# Reshaping a nanobody against an FkbM family methyltransferase

The target was an FkbM family methyltransferase from Rhodobacterales, possibly a single domain of it: MDFDPAKLAEFTGRMVAGEPVGFPGLDLHACDISGRRFVFAVDMKRDPIQRALREGKFYEEEELSLVKSIFPFGGTFVDIGANVGNHSLYVASFLTAAKVIPFEPNPKALKLLLANIAMNGLTDRFDLSHLGQGVARSPGTGFGIEDRNRNLGAARMRAGEGEIRVTTGDIALVNDAPDFIKIDVEGMEIDVLCGLRETIARCQPALLVEVDRDNDTAFHALLDEIGYCVVQTLQHYRQNKNYVVKPRPDDAAGQG

The starting nanobody, numbered sequentially rather than by an antibody scheme, was: EVQLVESGGGVVQPGGSLRLSCAASGFNNDKTIQYWYRQAAGIERELIASIWKPVSRTYVDSVKGRFTISRDNSENTMYLQMNSLRAEDTGLYYCTAKVSPDPLGGKRGRKLYWGQGTLVTVSS

Co-folded model of the target and the binder:
Amino acid sequence: MDFDPAKLAEFTGRMVAGEPVGFPGLDLHACDISGRRFVFAVDMKRDPIQRALREGKFYEEEELSLVKSIFPFGGTFVDIGANVGNHSLYVASFLTAAKVIPFEPNPKALKLLLANIAMNGLTDRFDLSHLGQGVARSPGTGFGIEDRNRNLGAARMRAGEGEIRVTTGDIALVNDAPDFIKIDVEGMEIDVLCGLRETIARCQPALLVEVDRDNDTAFHALLDEIGYCVVQTLQHYRQNKNYVVKPRPDDAAGQG
Amino acid sequence: EVQLVESGGGVVQPGGSLRLSCAASGFNNDKTIQYWYRQAAGIERELIASIWKPVSRTYVDSVKGRFTISRDNSENTMYLQMNSLRAEDTGLYYCTAKVSPDPLGGKRGRKLYWGQGTLVTVSS
Repeated sequence: MDFDPAKLAEFTGRMVAGEPVGFPGLDLHACDISGRRFVFAVDMKRDPIQRALREGKFYEEEELSLVKSIFPFGGTFVDIGANVGNHSLYVASFLTAAKVIPFEPNPKALKLLLANIAMNGLTDRFDLSHLGQGVARSPGTGFGIEDRNRNLGAARMRAGEGEIRVTTGDIALVNDAPDFIKIDVEGMEIDVLCGLRETIARCQPALLVEVDRDNDTAFHALLDEIGYCVVQTLQHYRQNKNYVVKPRPDDAAGQG
Repeated sequence: EVQLVESGGGVVQPGGSLRLSCAASGFNNDKTIQYWYRQAAGIERELIASIWKPVSRTYVDSVKGRFTISRDNSENTMYLQMNSLRAEDTGLYYCTAKVSPDPLGGKRGRKLYWGQGTLVTVSS
């Protein structure tokens, strides 16, 4: 089942209103994590994130521990590249988030994300209005998804290959005040950050960014430009690193 | 301009109830998170409840089941219904709003706006 924009908007509107919605073709897996019952929607046995959920744990526990140490009680969490909702569900369930704002353009992931939100009673914590859109440097349309076999999280957007619209974080989040933004977008992270410059300047959120090796130099140059510094680096694969970054302590108020 | 005015504080006996009100203006209700904080003497301010939409509510454990946050968007008013009050609930209660800062307004980085507080005293 694929969501086009009009059908997606109607579906999420019904979810938010508490009207019945259905998720055909999904298996459900119930488990307890940290004293809370979850029901996860799964459809891909070999997918690393879905396998972790089947095993009764969240994927990337080290990164989630860092998010927990930084994210404020009652905060706003933005999940760019939300996939099936791993990080979003964790933050909504255990970190007392008042609002979670996911972005996910891939219809395959969207189905699971929405099911996971609904099945766990979390709909009211989420702003679902941006789902189905990609996030980029500038607004556009005509994007497609290039699948990578057996790994939903490795899918990439390609210009000119479909009907997916893209926005910028600055456009989408103009009326929001994020405390923490996660970015995991398979090579597009610099474009995403460029489209977030105004939001970052306004709100000074902490960021968790998965950075492709080829983008590492550009990422550090961008951090210097926006006045951010690396707090922690995690590396699980040679092709990329996960960075937790925060605003550099403000030295600008003091002129020597 | 964001404005927040609390009312409804007073003296109440243990086990009693009280409803606080927060008249709010100057922001978009659909996007803005509002909070109740409280401050007992000698203690830092404590966030106790949040609301983003009429049904999107969070609570700190010490007030769950006793306090209910709500919002009437037609009246631009947020409420805190406090039941089964205890002596430790005594303090100044503040309503707040988390508003996207306006970069052109010269207040870069400020996200949280505060009311002046209303005093709640729980005593025999």

Every structure and outcome below came from computational prediction, and none was confirmed by experiment.

## 1. P103→Q

The binder's P103, in CDR3, rested against the target's R202. For P103→Q, predicted binding was lower than for the starting design, which remained the current lead. The variant could not be placed reliably, but proline's rigid ring may have helped shape the loop.

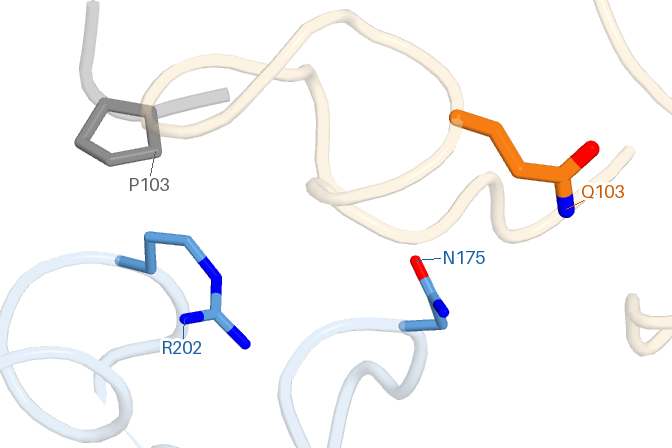
P103→Q is overlaid on the earlier pose, with the old side chain gray, the new one orange, and target residues N175 and R202 blue. The close-ups each come from a single predicted structure, whose polar contacts are dashed; the text goes by what most predictions agree on, which may be fewer bonds.

## 2. R108→Q

R108, also in CDR3, lay against the target's A201. The binder bearing R108→Q was predicted to engage the target about as tightly as the current lead, and was not kept. Glutamine only grazed target R202, and binder S100 lost its hydrogen bond to the backbone of target V174. Arginine's charge apparently added little here.

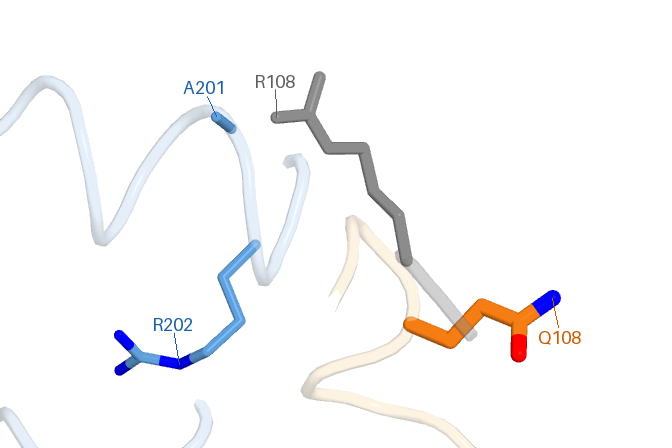
R108→Q is shown with target residues A201 and R202.

## 3. Y35→S

Y35 in CDR1 leaned on the target's G74 and hydrogen-bonded to its backbone. By the model's reckoning, the Y35→S variant was a far weaker binder than the current lead, and it was dropped. No dependable complex emerged. Glycine leaves its backbone accessible, and serine, despite keeping a hydroxyl, was probably too short to reach it.

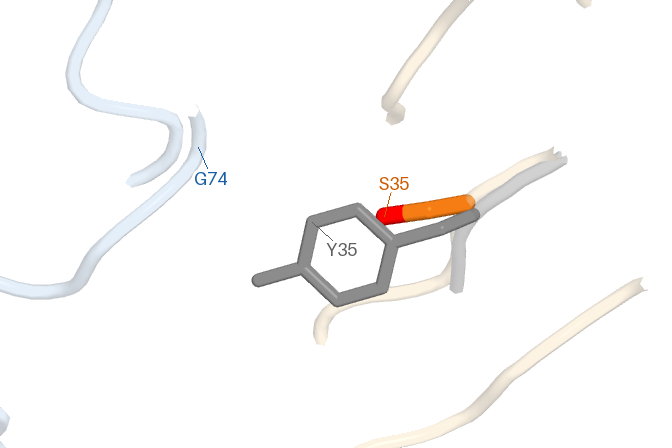
Y35→S is overlaid on the earlier pose beside target residue G74.

## 4. W52→N

W52 in CDR2 nestled against the target's K99, F126 and D127. For W52→N, computed binding was far lower, so tryptophan stayed. The variant's placement was uncertain, but a small polar amide plausibly could not replace the broad surface of the indole ring.

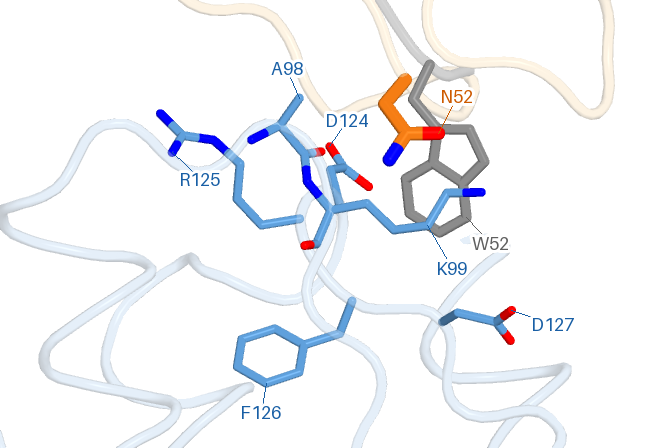
W52→N is overlaid on the earlier pose near target residues K99, F126 and D127.

## 5. W52→Y

This step offered tyrosine to the same target patch of K99, F126 and D127. The binder bearing W52→Y was expected to engage the target far less tightly than the current lead, and was discarded. There were no trustworthy contacts to inspect, though the result suggested that an aromatic ring alone was insufficient.

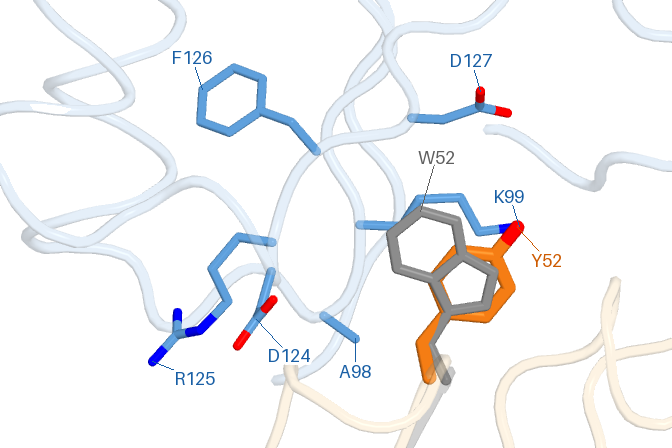
W52→Y is superimposed on the earlier pose near target residues K99, F126 and D127.

## 6. W52→S

Serine next replaced the ring that touched target K99, F126 and D127. The model judged the W52→S variant a far weaker binder, and the current lead stood. No reliable arrangement was found; so short a side chain presumably left the patch uncovered.

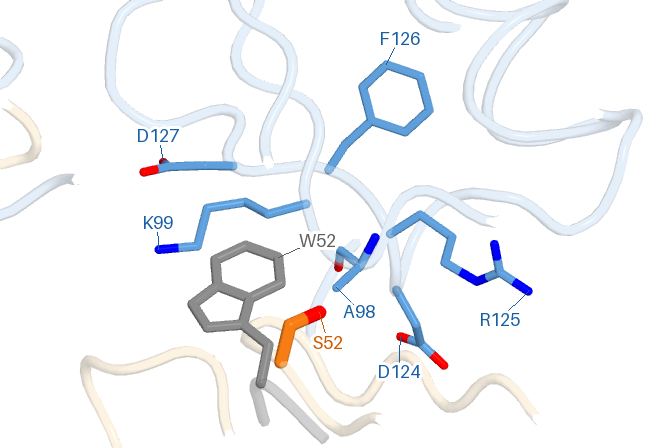
W52→S is laid onto the earlier pose near target residues K99, F126 and D127.

## 7. T58→N

T58 in CDR2 touched the target's T96 and R125 without hydrogen-bonding to either. For T58→N, predicted binding was higher, and this variant became the current lead.

On the target, N58 contacted F73 and T96 and hydrogen-bonded to R125 and to the backbones of T96 and A97. Binder W52 also gained contact with target A98. Asparagine's amide reaches farther than threonine's hydroxyl and both donates and accepts hydrogen bonds, which likely suited this loop's available backbone.

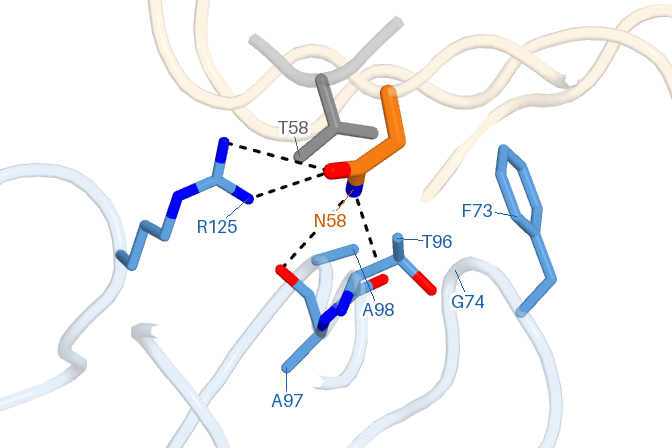
T58→N is shown with target residues F73, T96, A97 and R125.

## 8. R110→T

R110 in CDR3 had no consistent partner on the target. The binder bearing R110→T was modelled as engaging about as tightly as the current lead, so arginine remained. Threonine touched target A177 and hydrogen-bonded to target R202. Meanwhile, binder K31 lost contact with target N175, and binder S100 lost its bond to target V174 and its packing against D176. Gains and losses may have cancelled.

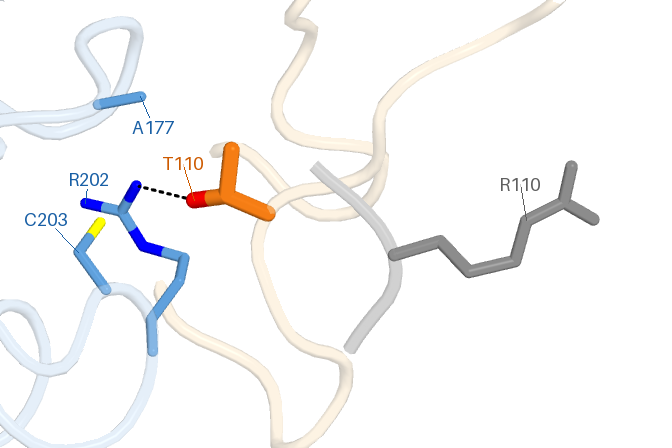
R110→T is shown near target residues A177, R202 and C203, with the old binder laid onto the new pose.

## 9. K53→N

K53, beside W52 in CDR2, also lacked a steady target contact. By the model's reckoning, the K53→N variant was a far weaker binder than the current lead, and it was set aside. It could not be positioned with confidence, and the contacts did not explain the loss. An effect on loop shape or charge was possible.

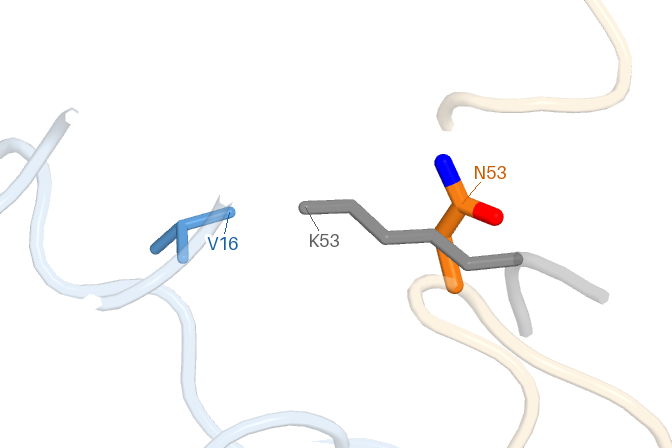
K53→N is overlaid on the earlier pose with target residue V16.

## 10. V55→R

V55 in CDR2 sat against D124, in a target helix. For V55→R, predicted binding was far higher, and the replacement joined T58→N in the current lead.

R55 kept the contact with D124, formed a salt bridge to it and hydrogen-bonded to it through its own backbone. Binder K53, S56 and P101 gained contacts with target D124, R125 and N175, respectively. Binder K31 and S100 parted from N175, and S100 lost its bond to target V174. Giving an acidic residue a positive partner in place of a hydrophobic one probably helped, as may the closer seating of CDR2.

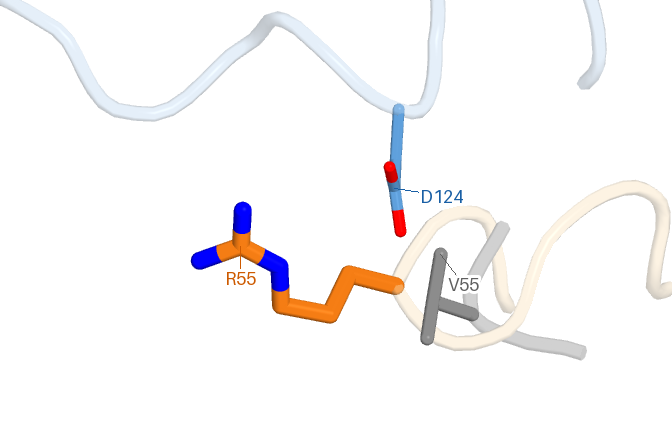
V55→R is shown with target residue D124.

## 11. S100→V

S100 in CDR3 touched the target's D176 and A177, and hydrogen-bonded to its R202 and D176 backbone. The binder bearing S100→V was predicted to hold the target about as tightly as the current lead, and was not adopted. Valine lay against target N175, D176 and A177 without those bonds. Binder K31 lost its backbone bond to target K99, and binder P101 its contact with N175. Added packing perhaps offset the lost polar interactions.

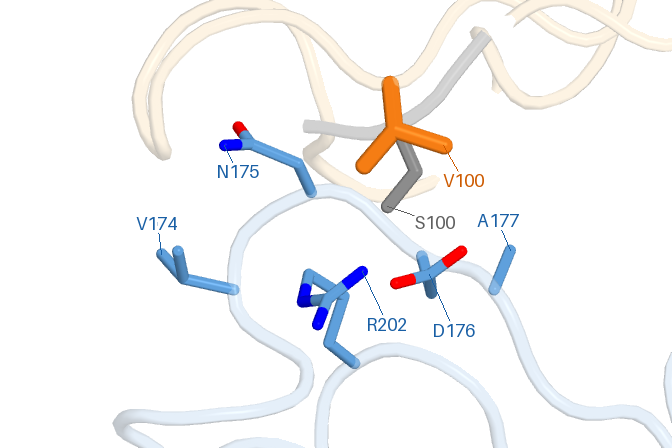
S100→V is shown with target residues N175, D176, A177 and R202.

## 12. K98→Y

The binder's K98, in CDR3, lay along target A177 and formed a salt bridge with target D179. The model rated the K98→Y variant a far weaker binder than the current lead, so lysine stayed. Tyrosine found no lasting partner, and binder S100 lost its hold on target D176. Removing the charge pair likely loosened this part of the loop.

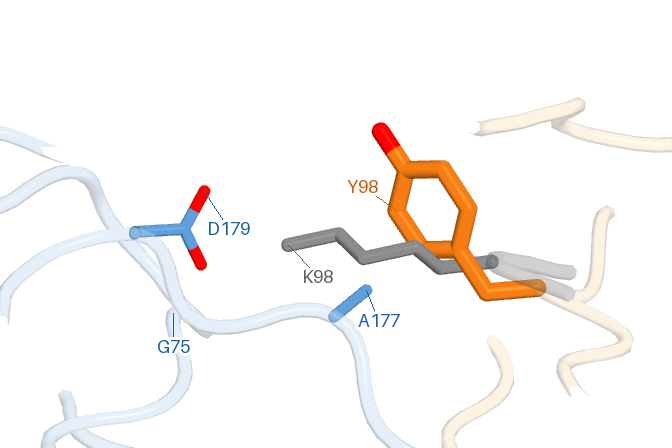
K98→Y is shown with target residues G75, A177 and D179.

## 13. R110→T

This replacement returned in a binder that now carried R55. Here R110 touched target A177, hydrogen-bonded to the backbones of target P178 and C203, and formed a salt bridge with target D179. For R110→T, computed binding was higher, and the variant became the current lead.

Threonine merely brushed target A177, R202 and C203, while binder S100 and P101 lost packing against target D176 and N175, respectively. These contacts did not explain the gain. The contrast with step 8 suggested that the replacement's value depended on the rest of the binder.

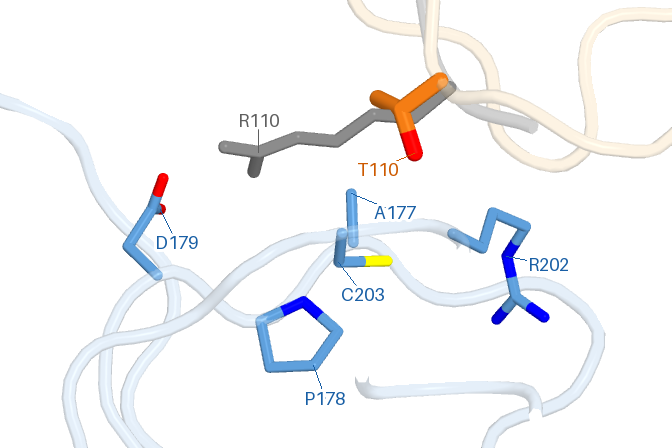
R110→T is shown with target residues A177, P178, D179, R202 and C203.

## 14. K31→Y

K31 in CDR1 formed salt bridges with target D127 and D176, and its backbone hydrogen-bonded to target K99. The binder bearing K31→Y was expected to engage about as tightly as the current lead, which was retained. Tyrosine preserved the backbone bond and touched target N175. The salt bridges may have been worth little, as is common near solvent, or the new contact may have compensated.

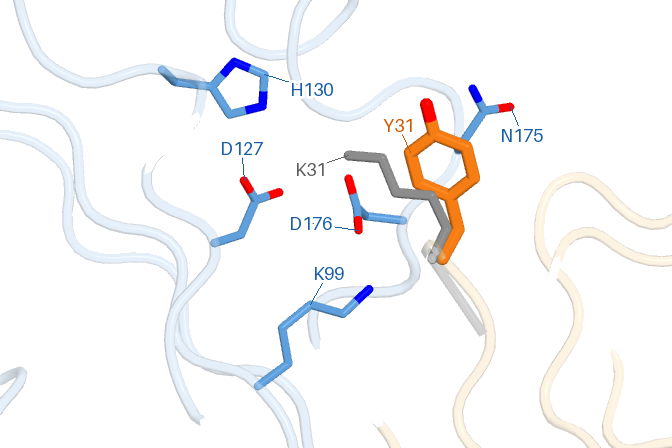
K31→Y is shown with target residues K99, D127, N175 and D176.

## 15. W52→M

By now, binder W52 spanned target A98, K99, R125, F126 and D127. By the model's reckoning, the W52→M variant was a far weaker binder than the current lead, and it was rejected.

Methionine reached only A98 and K99. Binder N58 lost its bond to target A97, and binder S100 its contact with target A177. New contacts from binder P103, G109 and T110 did not make up the difference. A flexible hydrophobic chain apparently could not substitute for a wide, flat ring.

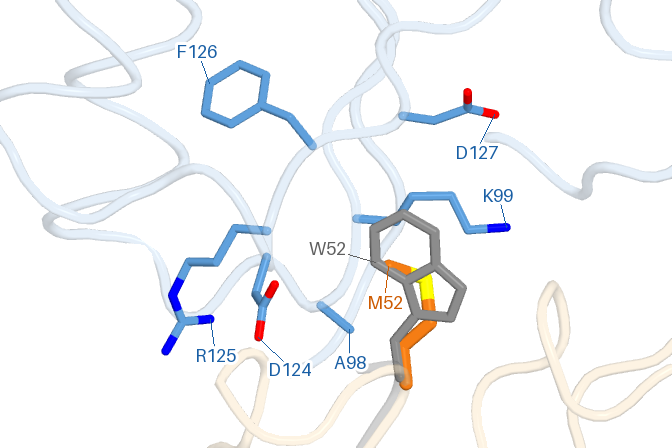
W52→M is shown with target residues A98, K99, R125, F126 and D127.

## 16. W52→D

Aspartate replaced the tryptophan lying across target A98, K99 and R125 through D127. For W52→D, predicted binding was far lower, and the current lead was unchanged. No credible placement emerged. Lost ring surface was again the likely cause, perhaps compounded by repulsion from target D127.

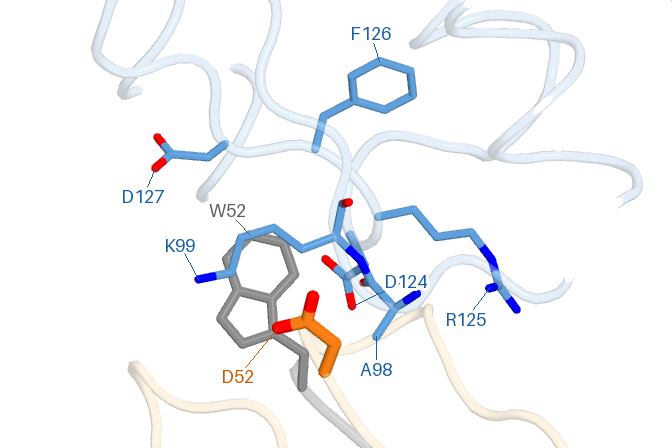
W52→D is overlaid on the earlier pose near target residues A98, K99, R125, F126 and D127.

## The resulting design and what the target wanted

The best design carried T58→N + V55→R + R110→T: EVQLVESGGGVVQPGGSLRLSCAASGFNNDKTIQYWYRQAAGIERELIASIWKPRSRNYVDSVKGRFTISRDNSENTMYLQMNSLRAEDTGLYYCTAKVSPDPLGGKRGTKLYWGQGTLVTVSS

Its interface was confidently modelled, and its predicted binding was far stronger than the starting design's.

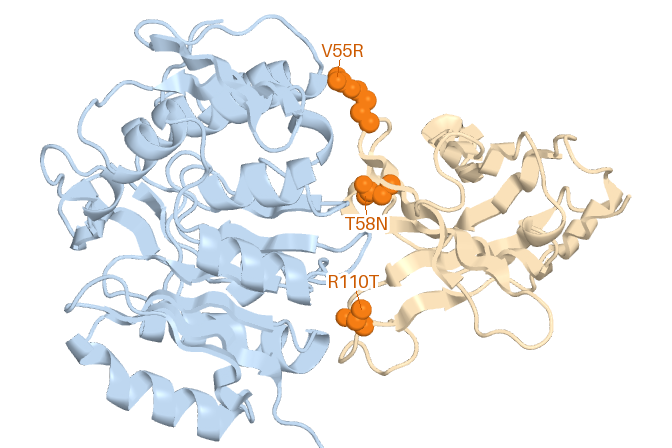
The whole final complex is shown with the target pale blue, the binder pale orange, and side chains that differ from the start as orange spheres.

The predictions favored a CDR2 built around tryptophan at 52, where no tested alternative came close. They preferred asparagine at 58, bonding to the backbone of target T96 and A97, and arginine at 55, facing target D124. In the final model R55 kept its packing and backbone bond but not its salt bridge, so charge may not have been its whole contribution.

Elsewhere on the binder, they favored tyrosine at 35 against target G74, lysine at 98 opposite target D179 and, once R55 was present, the smaller threonine at 110. Positions 31, 100 and 108 each tolerated the one replacement tried.

The predictions argued against replacing the binder's W52, shortening Y35 or removing K98's charge. They also favored keeping K53 and P103, whose sparse contacts did not make them safe to change.